The target is an alpha/beta fold hydrolase from Hyphomicrobiales.

Target sequence: MMDKRTYVLVHGAWHGGWCWNRVADRLAAAGHRVFTPTQTGLGERKHLLSAAITPDTFIDDIVNVIDAEELDGVILVGHSFGGRSIAGVADRMPERLRRLVFLDAGLPESGKSNFEQLAPEVRDARIKAAQDFSGGLSMPPPKAAAFGVTDPADAAWLERRLTPHPFATYSLPLVLKNPIANGVPATYIRCVAPAYPNTAKSAEYAHSRADWQYLEIRTGHDAMVTAPAGLAEMLLAVG

Starting nanobody, numbered sequentially rather than by an antibody scheme: EVQLVESGGGVVQPGGSLRLSCVASRIPFRLSAMAWYRQTPGNQRDWLATINNVGATKYADSVKGRFTVSRDNAKNTVYLQMNSLRPEDTALYYCRDLFNDYWGQGTLVTVSS

Structure prediction before any mutation:
Amino acid sequence: MMDKRTYVLVHGAWHGGWCWNRVADRLAAAGHRVFTPTQTGLGERKHLLSAAITPDTFIDDIVNVIDAEELDGVILVGHSFGGRSIAGVADRMPERLRRLVFLDAGLPESGKSNFEQLAPEVRDARIKAAQDFSGGLSMPPPKAAAFGVTDPADAAWLERRLTPHPFATYSLPLVLKNPIANGVPATYIRCVAPAYPNTAKSAEYAHSRADWQYLEIRTGHDAMVTAPAGLAEMLLAVG
Amino acid sequence: EVQLVESGGGVVQPGGSLRLSCVASRIPFRLSAMAWYRQTPGNQRDWLATINNVGATKYADSVKGRFTVSRDNAKNTVYLQMNSLRPEDTALYYCRDLFNDYWGQGTLVTVSS
């Protein structure tokens, strides 16, 4: 067994810490510490959903785990929208991090909202869905197929657990004081079977970064559900 | 222990060429981003070129067009091809594993007429 590592696994939109169960079990079996925090208003914390939840709320959720648990040398993994959260954490406390791992994630541009980085038709559809669903408080979860989860048992498992997502985390900007990753070694893992259009520009950007590690996994967007063994092996290798 | 071993340095006349090699051991080289730096006495190390695990490259303006970084994953080796060498290229040349922050011991390049 190599050095014991600490992993913090940050879920994306509509998900919760529960989405990591299969990956976390494998990392723990390999002898590592694993944390799977649920960001405010999601998953088992859905009772906290409110208009006050912002991108900074999500960053605080993760910073507070790292601080309260006194973690150091953290391998910080962000799936999809969770890429904004982990980028914000690295901006604030890079000295606590060993590595950033962006799993099929959107990469924030400082001063822009997530909506500003989506194709206009995707943005407009999400705004309309939020208005129709909740009067603008939250966005309803998509079907499992939107995440590349097509196995019926996995799709049912996923859809029982997805929860509405706080709208303001998409509509309000994220500001970074430093360049993305803030000197923390960064890995981008792209899901390619099928590719996820909403993060494709971020994946292409990461692919072009000579100082980032770029990896691909042959599965859909929710790799932690559809290819947990392969993803865990990749996370062990980069750790 | 991790080792990065540079070689290929030497004395060359202005306008000449050299090819530096850096052989890595005990790192997951196929996954690494590798970089070349150089240092003159009394100065900080200057970044020259980077190549990531999938072959994306970036160069410092001072060497762009003259230097080429490449890698051979089967040999765990990163190369720096240096053409049109100038006296100001005289320096100790280092390779670095950016992913794990390891450095080699350096290889000396002297460009003199």

Every structure and effect described here is a computer prediction, and nothing has been measured at the bench.

Problem: The binder's Asn53, in CDR2, rests against the target's Gln213 and hydrogen-bonds to the backbone of neighbouring Tyr214, both on a strand. With the starting design as the baseline, does predicted binding rise after N53S?

Solution: No, it falls sharply, and the candidate has no reliable binding pose. Serine can form hydrogen bonds too, but it is shorter than asparagine and may be unable to reach the target's backbone.

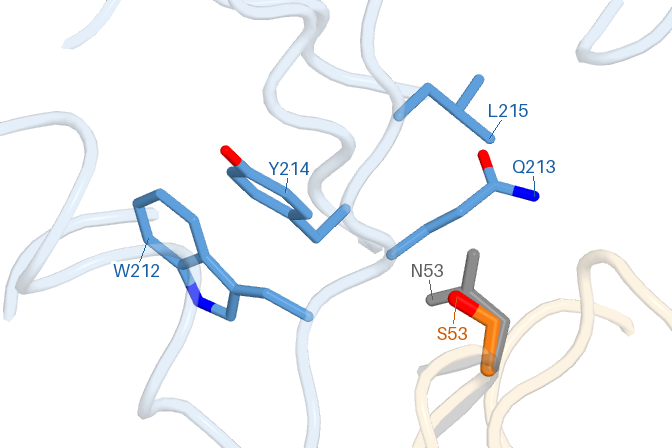
N53S laid onto the baseline's pose, with the old side chain in gray, the new one in orange and target residues Trp212 to Leu215 in blue. Dashes in these pictures mark polar contacts in a single prediction; some don't hold up in repeat predictions, and the text doesn't count them.

Problem: In CDR3, the binder's Phe99 lies against the target's Arg99, Gln213 and Val238, and also makes a backbone hydrogen bond with that arginine. Does F99L leave predicted affinity intact?

Solution: No, predicted affinity drops steeply, and no convincing complex emerges. Leucine is hydrophobic like phenylalanine, but it has no flat face. A ring can lie along an arginine side chain, and that may be what this site needs.

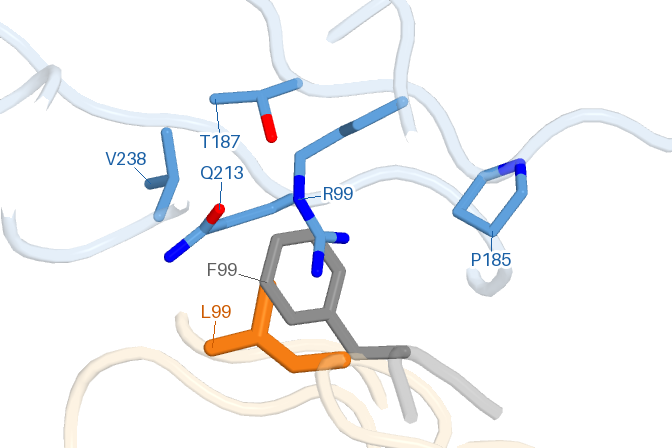
F99L among target residues Arg99, Pro185, Thr187, Gln213 and Val238.

Problem: The binder's Ala33, in CDR1, only grazes Ala210 in a loop of the target. Judge the A33R candidate: does predicted binding drop?

Solution: Yes, it drops a long way, leaving the binder's placement uncertain. The target's Asp211 might look like a salt-bridge partner, but arginine is probably too long for the space that alanine occupies.

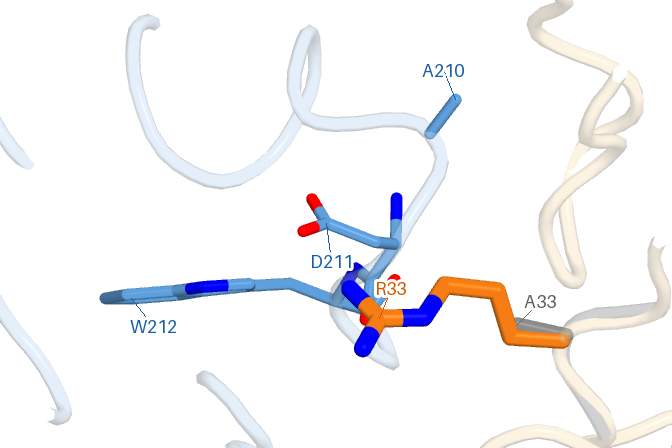
A33R laid onto the baseline's pose beside target residues Ala210, Asp211 and Trp212.

Problem: N53D puts a carboxylate in place of the binder amide that meets the target's Gln213 and the backbone of Tyr214. Is predicted binding preserved?

Solution: No, it's greatly reduced, with no trustworthy pose. Aspartate is nearly the same shape as asparagine, so size is an unlikely culprit. The swap removes a hydrogen-bond donor and adds a negative charge, and either could be costly against the target's backbone.

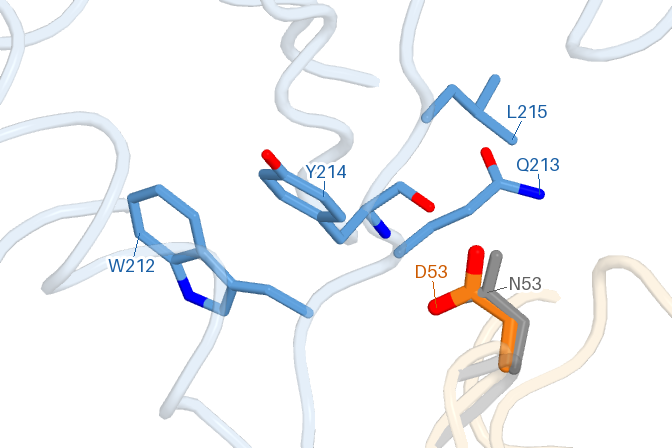
N53D laid onto the baseline's pose next to target residues Trp212 to Leu215.

Problem: F99I replaces the binder's ring, which touches the target's Arg99, Gln213 and Val238, with a beta-branched side chain. Does predicted binding rise?

Solution: No, it falls heavily, and the candidate finds no dependable position on the target. Isoleucine and leucine now agree, which suggests that hydrophobic bulk alone cannot stand in for a flat ring here.

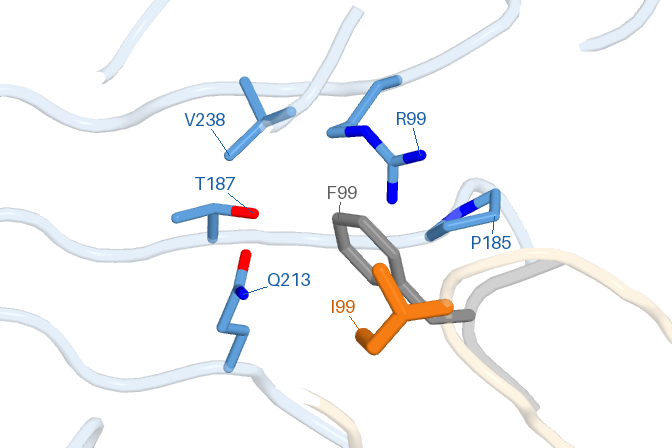
F99I with target residues Arg99, Pro185, Thr187, Gln213 and Val238.

Problem: The binder's Asp101, in CDR3, has no consistent contact with the target. Does D101M leave predicted affinity intact?

Solution: No, predicted affinity drops severely and the pose becomes unreliable. The contacts don't explain this. One possibility is that the aspartate helps shape CDR3, positioning the residues that do meet the target.

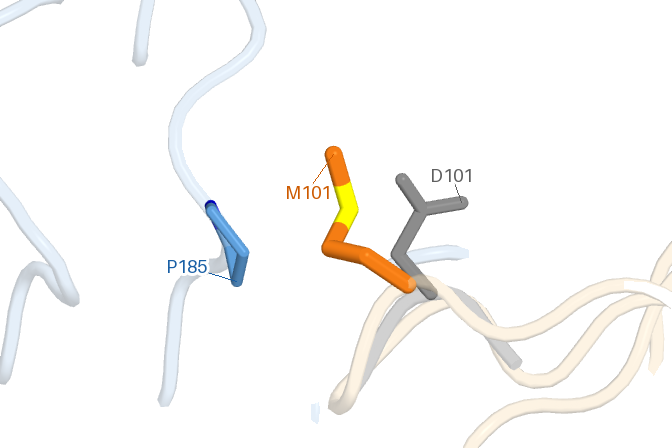
D101M shown with the target's Pro185.

Problem: N53E puts a longer, acidic side chain where the binder's asparagine touches the target's Gln213 and bonds to the Tyr214 backbone. Judging this candidate, does predicted binding drop?

Solution: Yes, it drops markedly, and no clear binding mode remains. A shorter side chain, an acid of similar size and a longer acid have all fared badly. The likely reading is that this spot needs both the reach and the neutral amide of asparagine.

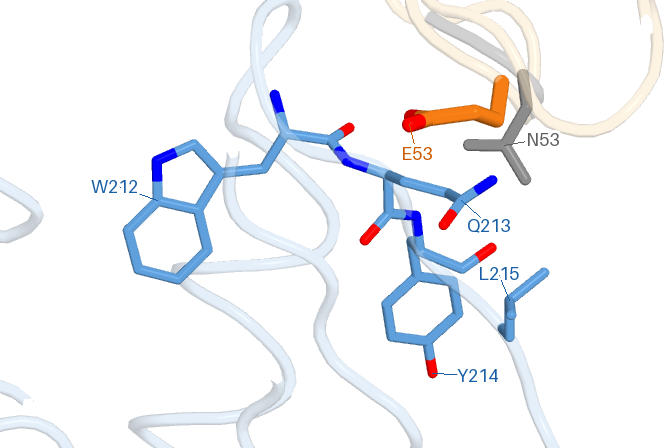
N53E laid onto the baseline's pose alongside target residues Trp212 to Leu215.

Problem: F99H exchanges the binder's phenyl ring, set against the target's Arg99, Gln213 and Val238, for a smaller, polar imidazole. Is predicted binding preserved?

Solution: Preserved and improved, so F99H joins the baseline. The binder's His99 still lies against the target's Arg99 and Gln213, and it trades Val238 for Pro185 and Trp212. It hydrogen-bonds to Arg99 and to the backbone of Asp211. Next door, the binder's Asn100 loses its own hydrogen bond to the target's Arg99.

Histidine probably suits this partly polar site because it keeps the flat ring that leucine and isoleucine lack while adding nitrogens that can form hydrogen bonds.

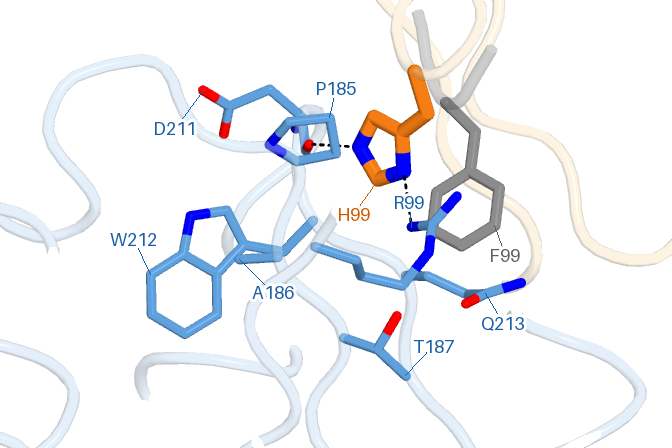
F99H surrounded by target residues Arg99, Pro185, Ala186, Thr187, Asp211, Trp212 and Gln213.

Problem: The binder's Lys58, at the end of CDR2, makes only glancing contact with the target's Ala210. Does predicted binding rise when K58P is added to the new baseline?

Solution: No, it falls far, and the complex can't be placed with confidence. So faint a contact hardly accounts for the loss. Proline restricts the backbone and removes its NH group, so it may distort the strand that supports CDR2.

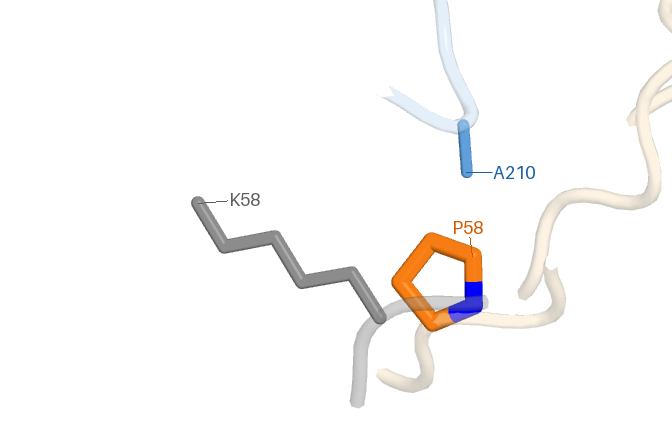
K58P shown with the target's Ala210.

Problem: The binder's Ile51, in CDR2, just brushes the target's Ala210. Does I51L leave predicted affinity intact?

Solution: Predicted affinity actually increases, and the baseline now carries I51L/F99H. Leu51 brushes Ala210 just as lightly, so the contacts offer no explanation. Moving the side chain's branch point may help settle the binder's Thr50 and Asn52, which flank it and engage the target directly.

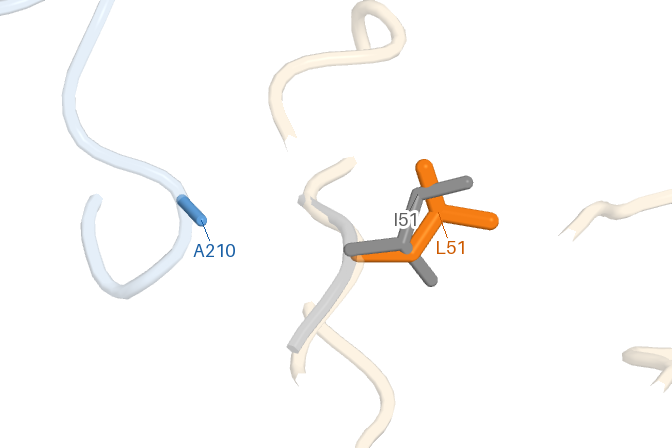
I51L shown with the target's Ala210.

Problem: In the I51L/F99H baseline, the binder's Asn53 still touches the target's Gln213 and bonds to the backbone of Tyr214. Judge N53D in this setting: does predicted binding drop?

Solution: Yes, it drops drastically, once more without a credible pose. The gains elsewhere don't compensate, which strengthens the inference that the amide itself matters.

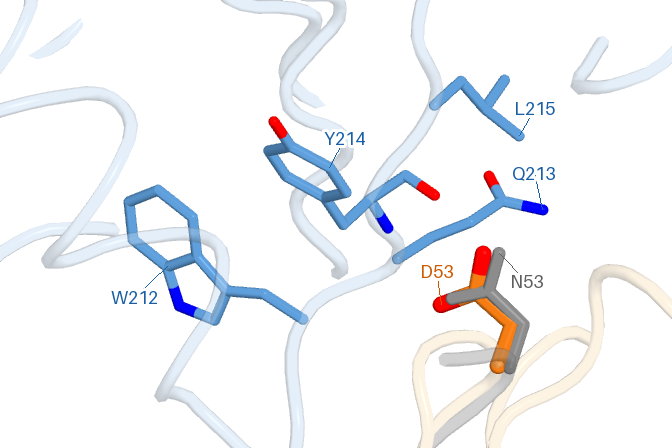
N53D laid onto the I51L/F99H baseline's pose near target residues Trp212 to Leu215.

Problem: The binder's Asn52, in CDR2, hydrogen-bonds to the backbones of the target's Arg209 and Trp212. It also sits against Ala210 and shares a backbone-to-backbone hydrogen bond with it. Is predicted binding preserved in the N52L candidate?

Solution: No, it's much reduced, and the binder has no well-defined seat. Leucine is close to asparagine in size, but its side chain cannot hydrogen-bond. It would probably cover polar backbone groups in the target's loop while leaving them without partners.

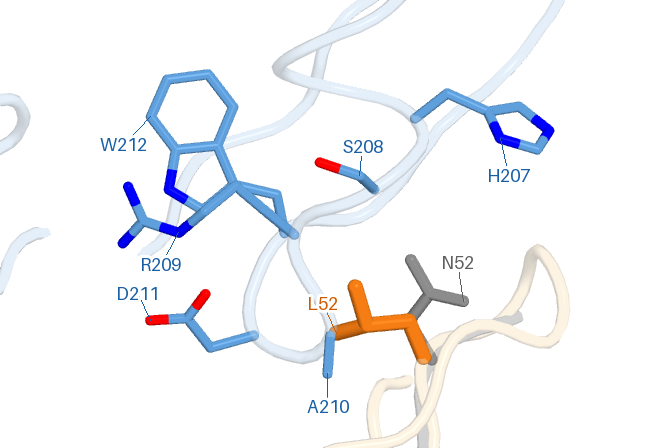
N52L laid onto the baseline's pose beside target residues His207 to Trp212.

Problem: A33V adds two methyl groups to the binder's CDR1 alanine, which only skims the target's Ala210. Does predicted binding rise?

Solution: Yes, it rises strongly, and the baseline becomes A33V/I51L/F99H. Val33 nestles against the target's Asp211 and Gln213, and the binder's Leu31 gains contact with Ala237 on a target helix. Some contacts go: the binder's Val54 leaves the target's His207, Ala56 leaves Ser208, and His99 leaves Gln213.

Taken with the arginine result, this suggests a small gap that alanine underfills and a long, charged side chain overruns. Valine seems to fill it, with the rest of the interface adjusting around it.

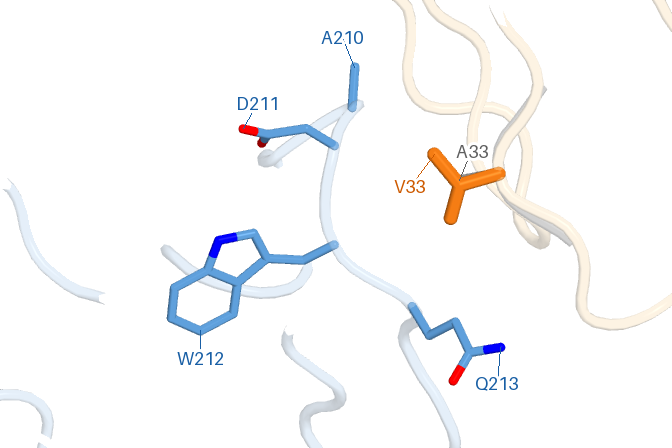
A33V with target residues Ala210, Asp211, Trp212 and Gln213.

Problem: N52R puts a long, positively charged side chain in place of the binder asparagine that bonds to the target's backbone at Arg209, Ala210 and Trp212. Does it leave predicted affinity intact?

Solution: No, predicted affinity drops substantially, and no pose can be trusted. Arginine has hydrogen-bond donors to spare but is probably too large to place them in this loop. With leucine also faring badly, the position appears to need a side chain that is both compact and polar.

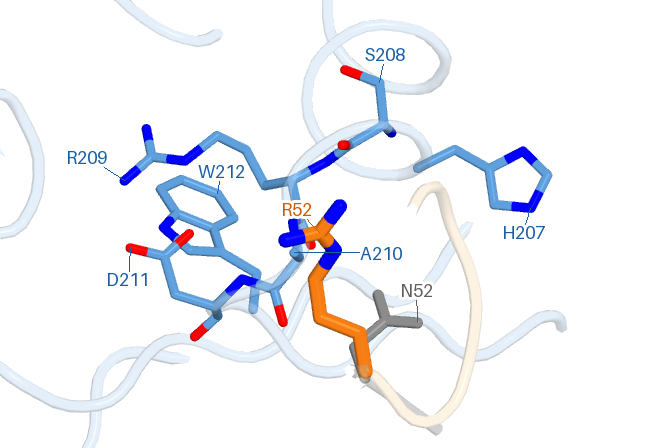
N52R laid onto the baseline's pose next to target residues His207 to Trp212.

Problem: The binder's Thr57, in CDR2, has only a marginal contact with the target's Ala210. Judge the T57P candidate: does predicted binding drop?

Solution: Yes, it drops by a wide margin, and the baseline stands. The binder adopts a different pose, in which Pro57 lightly touches the target's His207. As at position 58, proline may disturb the backbone that presents CDR2 to the target.

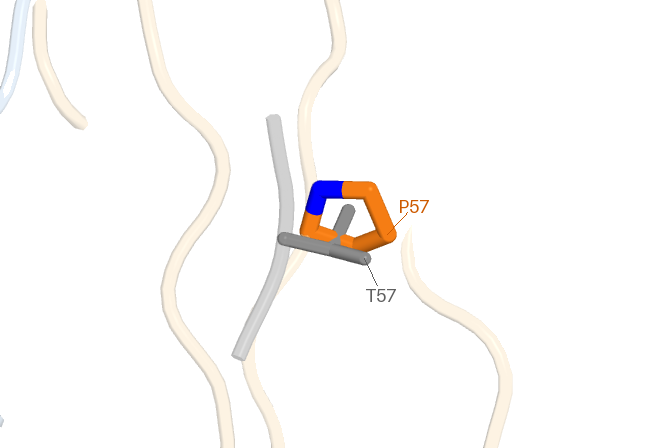
T57P with the baseline binder laid onto the new pose, where no target residue is close enough to be drawn.

The best design overall is A33V/I51L/F99H. It has a confidently modelled interface and is predicted to bind far better than the starting nanobody.

Final sequence: EVQLVESGGGVVQPGGSLRLSCVASRIPFRLSVMAWYRQTPGNQRDWLATLNNVGATKYADSVKGRFTVSRDNAKNTVYLQMNSLRPEDTALYYCRDLHNDYWGQGTLVTVSS

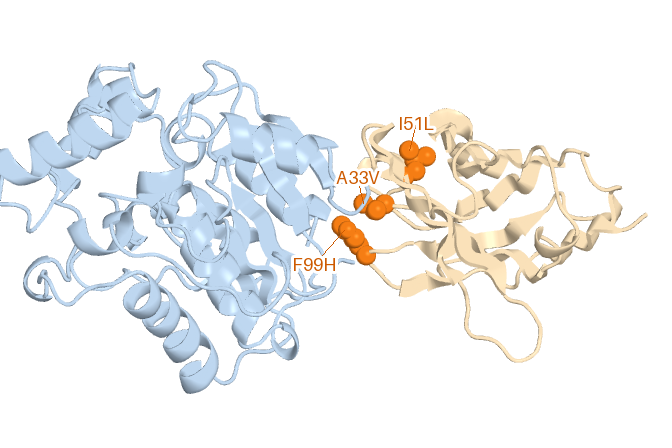
The whole final complex, with the target in pale blue, the binder in pale orange and the side chains changed from the start as orange spheres.

The predictions favor a binder that grips the target's loop and strand from Arg209 to Tyr214, largely through hydrogen bonds to the target's backbone. The binder's Asn52 and Asn53 carry much of that grip, and both are best kept as small, neutral amides. Leu31 adds a backbone hydrogen bond with the target's Gln213. Thr50, Val54, Ala56 and Leu98 supply the surrounding packing, though none of these five binder positions was varied.

At binder position 99, the predictions favor a flat ring that can also hydrogen-bond, with histidine fitting among the target's Arg99, Pro185, Asp211 and Trp212. At position 33 they favor a compact hydrophobic side chain, valine, against the target's Asp211 and Gln213. At position 51 they prefer leucine to isoleucine, for reasons the contacts don't reveal.

The swaps to avoid, on these predictions, are serine or an acid at binder position 53, leucine or arginine at 52, branched aliphatic side chains at 99 and arginine at 33. Proline at 57 or 58 and methionine in place of Asp101 are also disfavored, even though those positions have little or no contact with the target.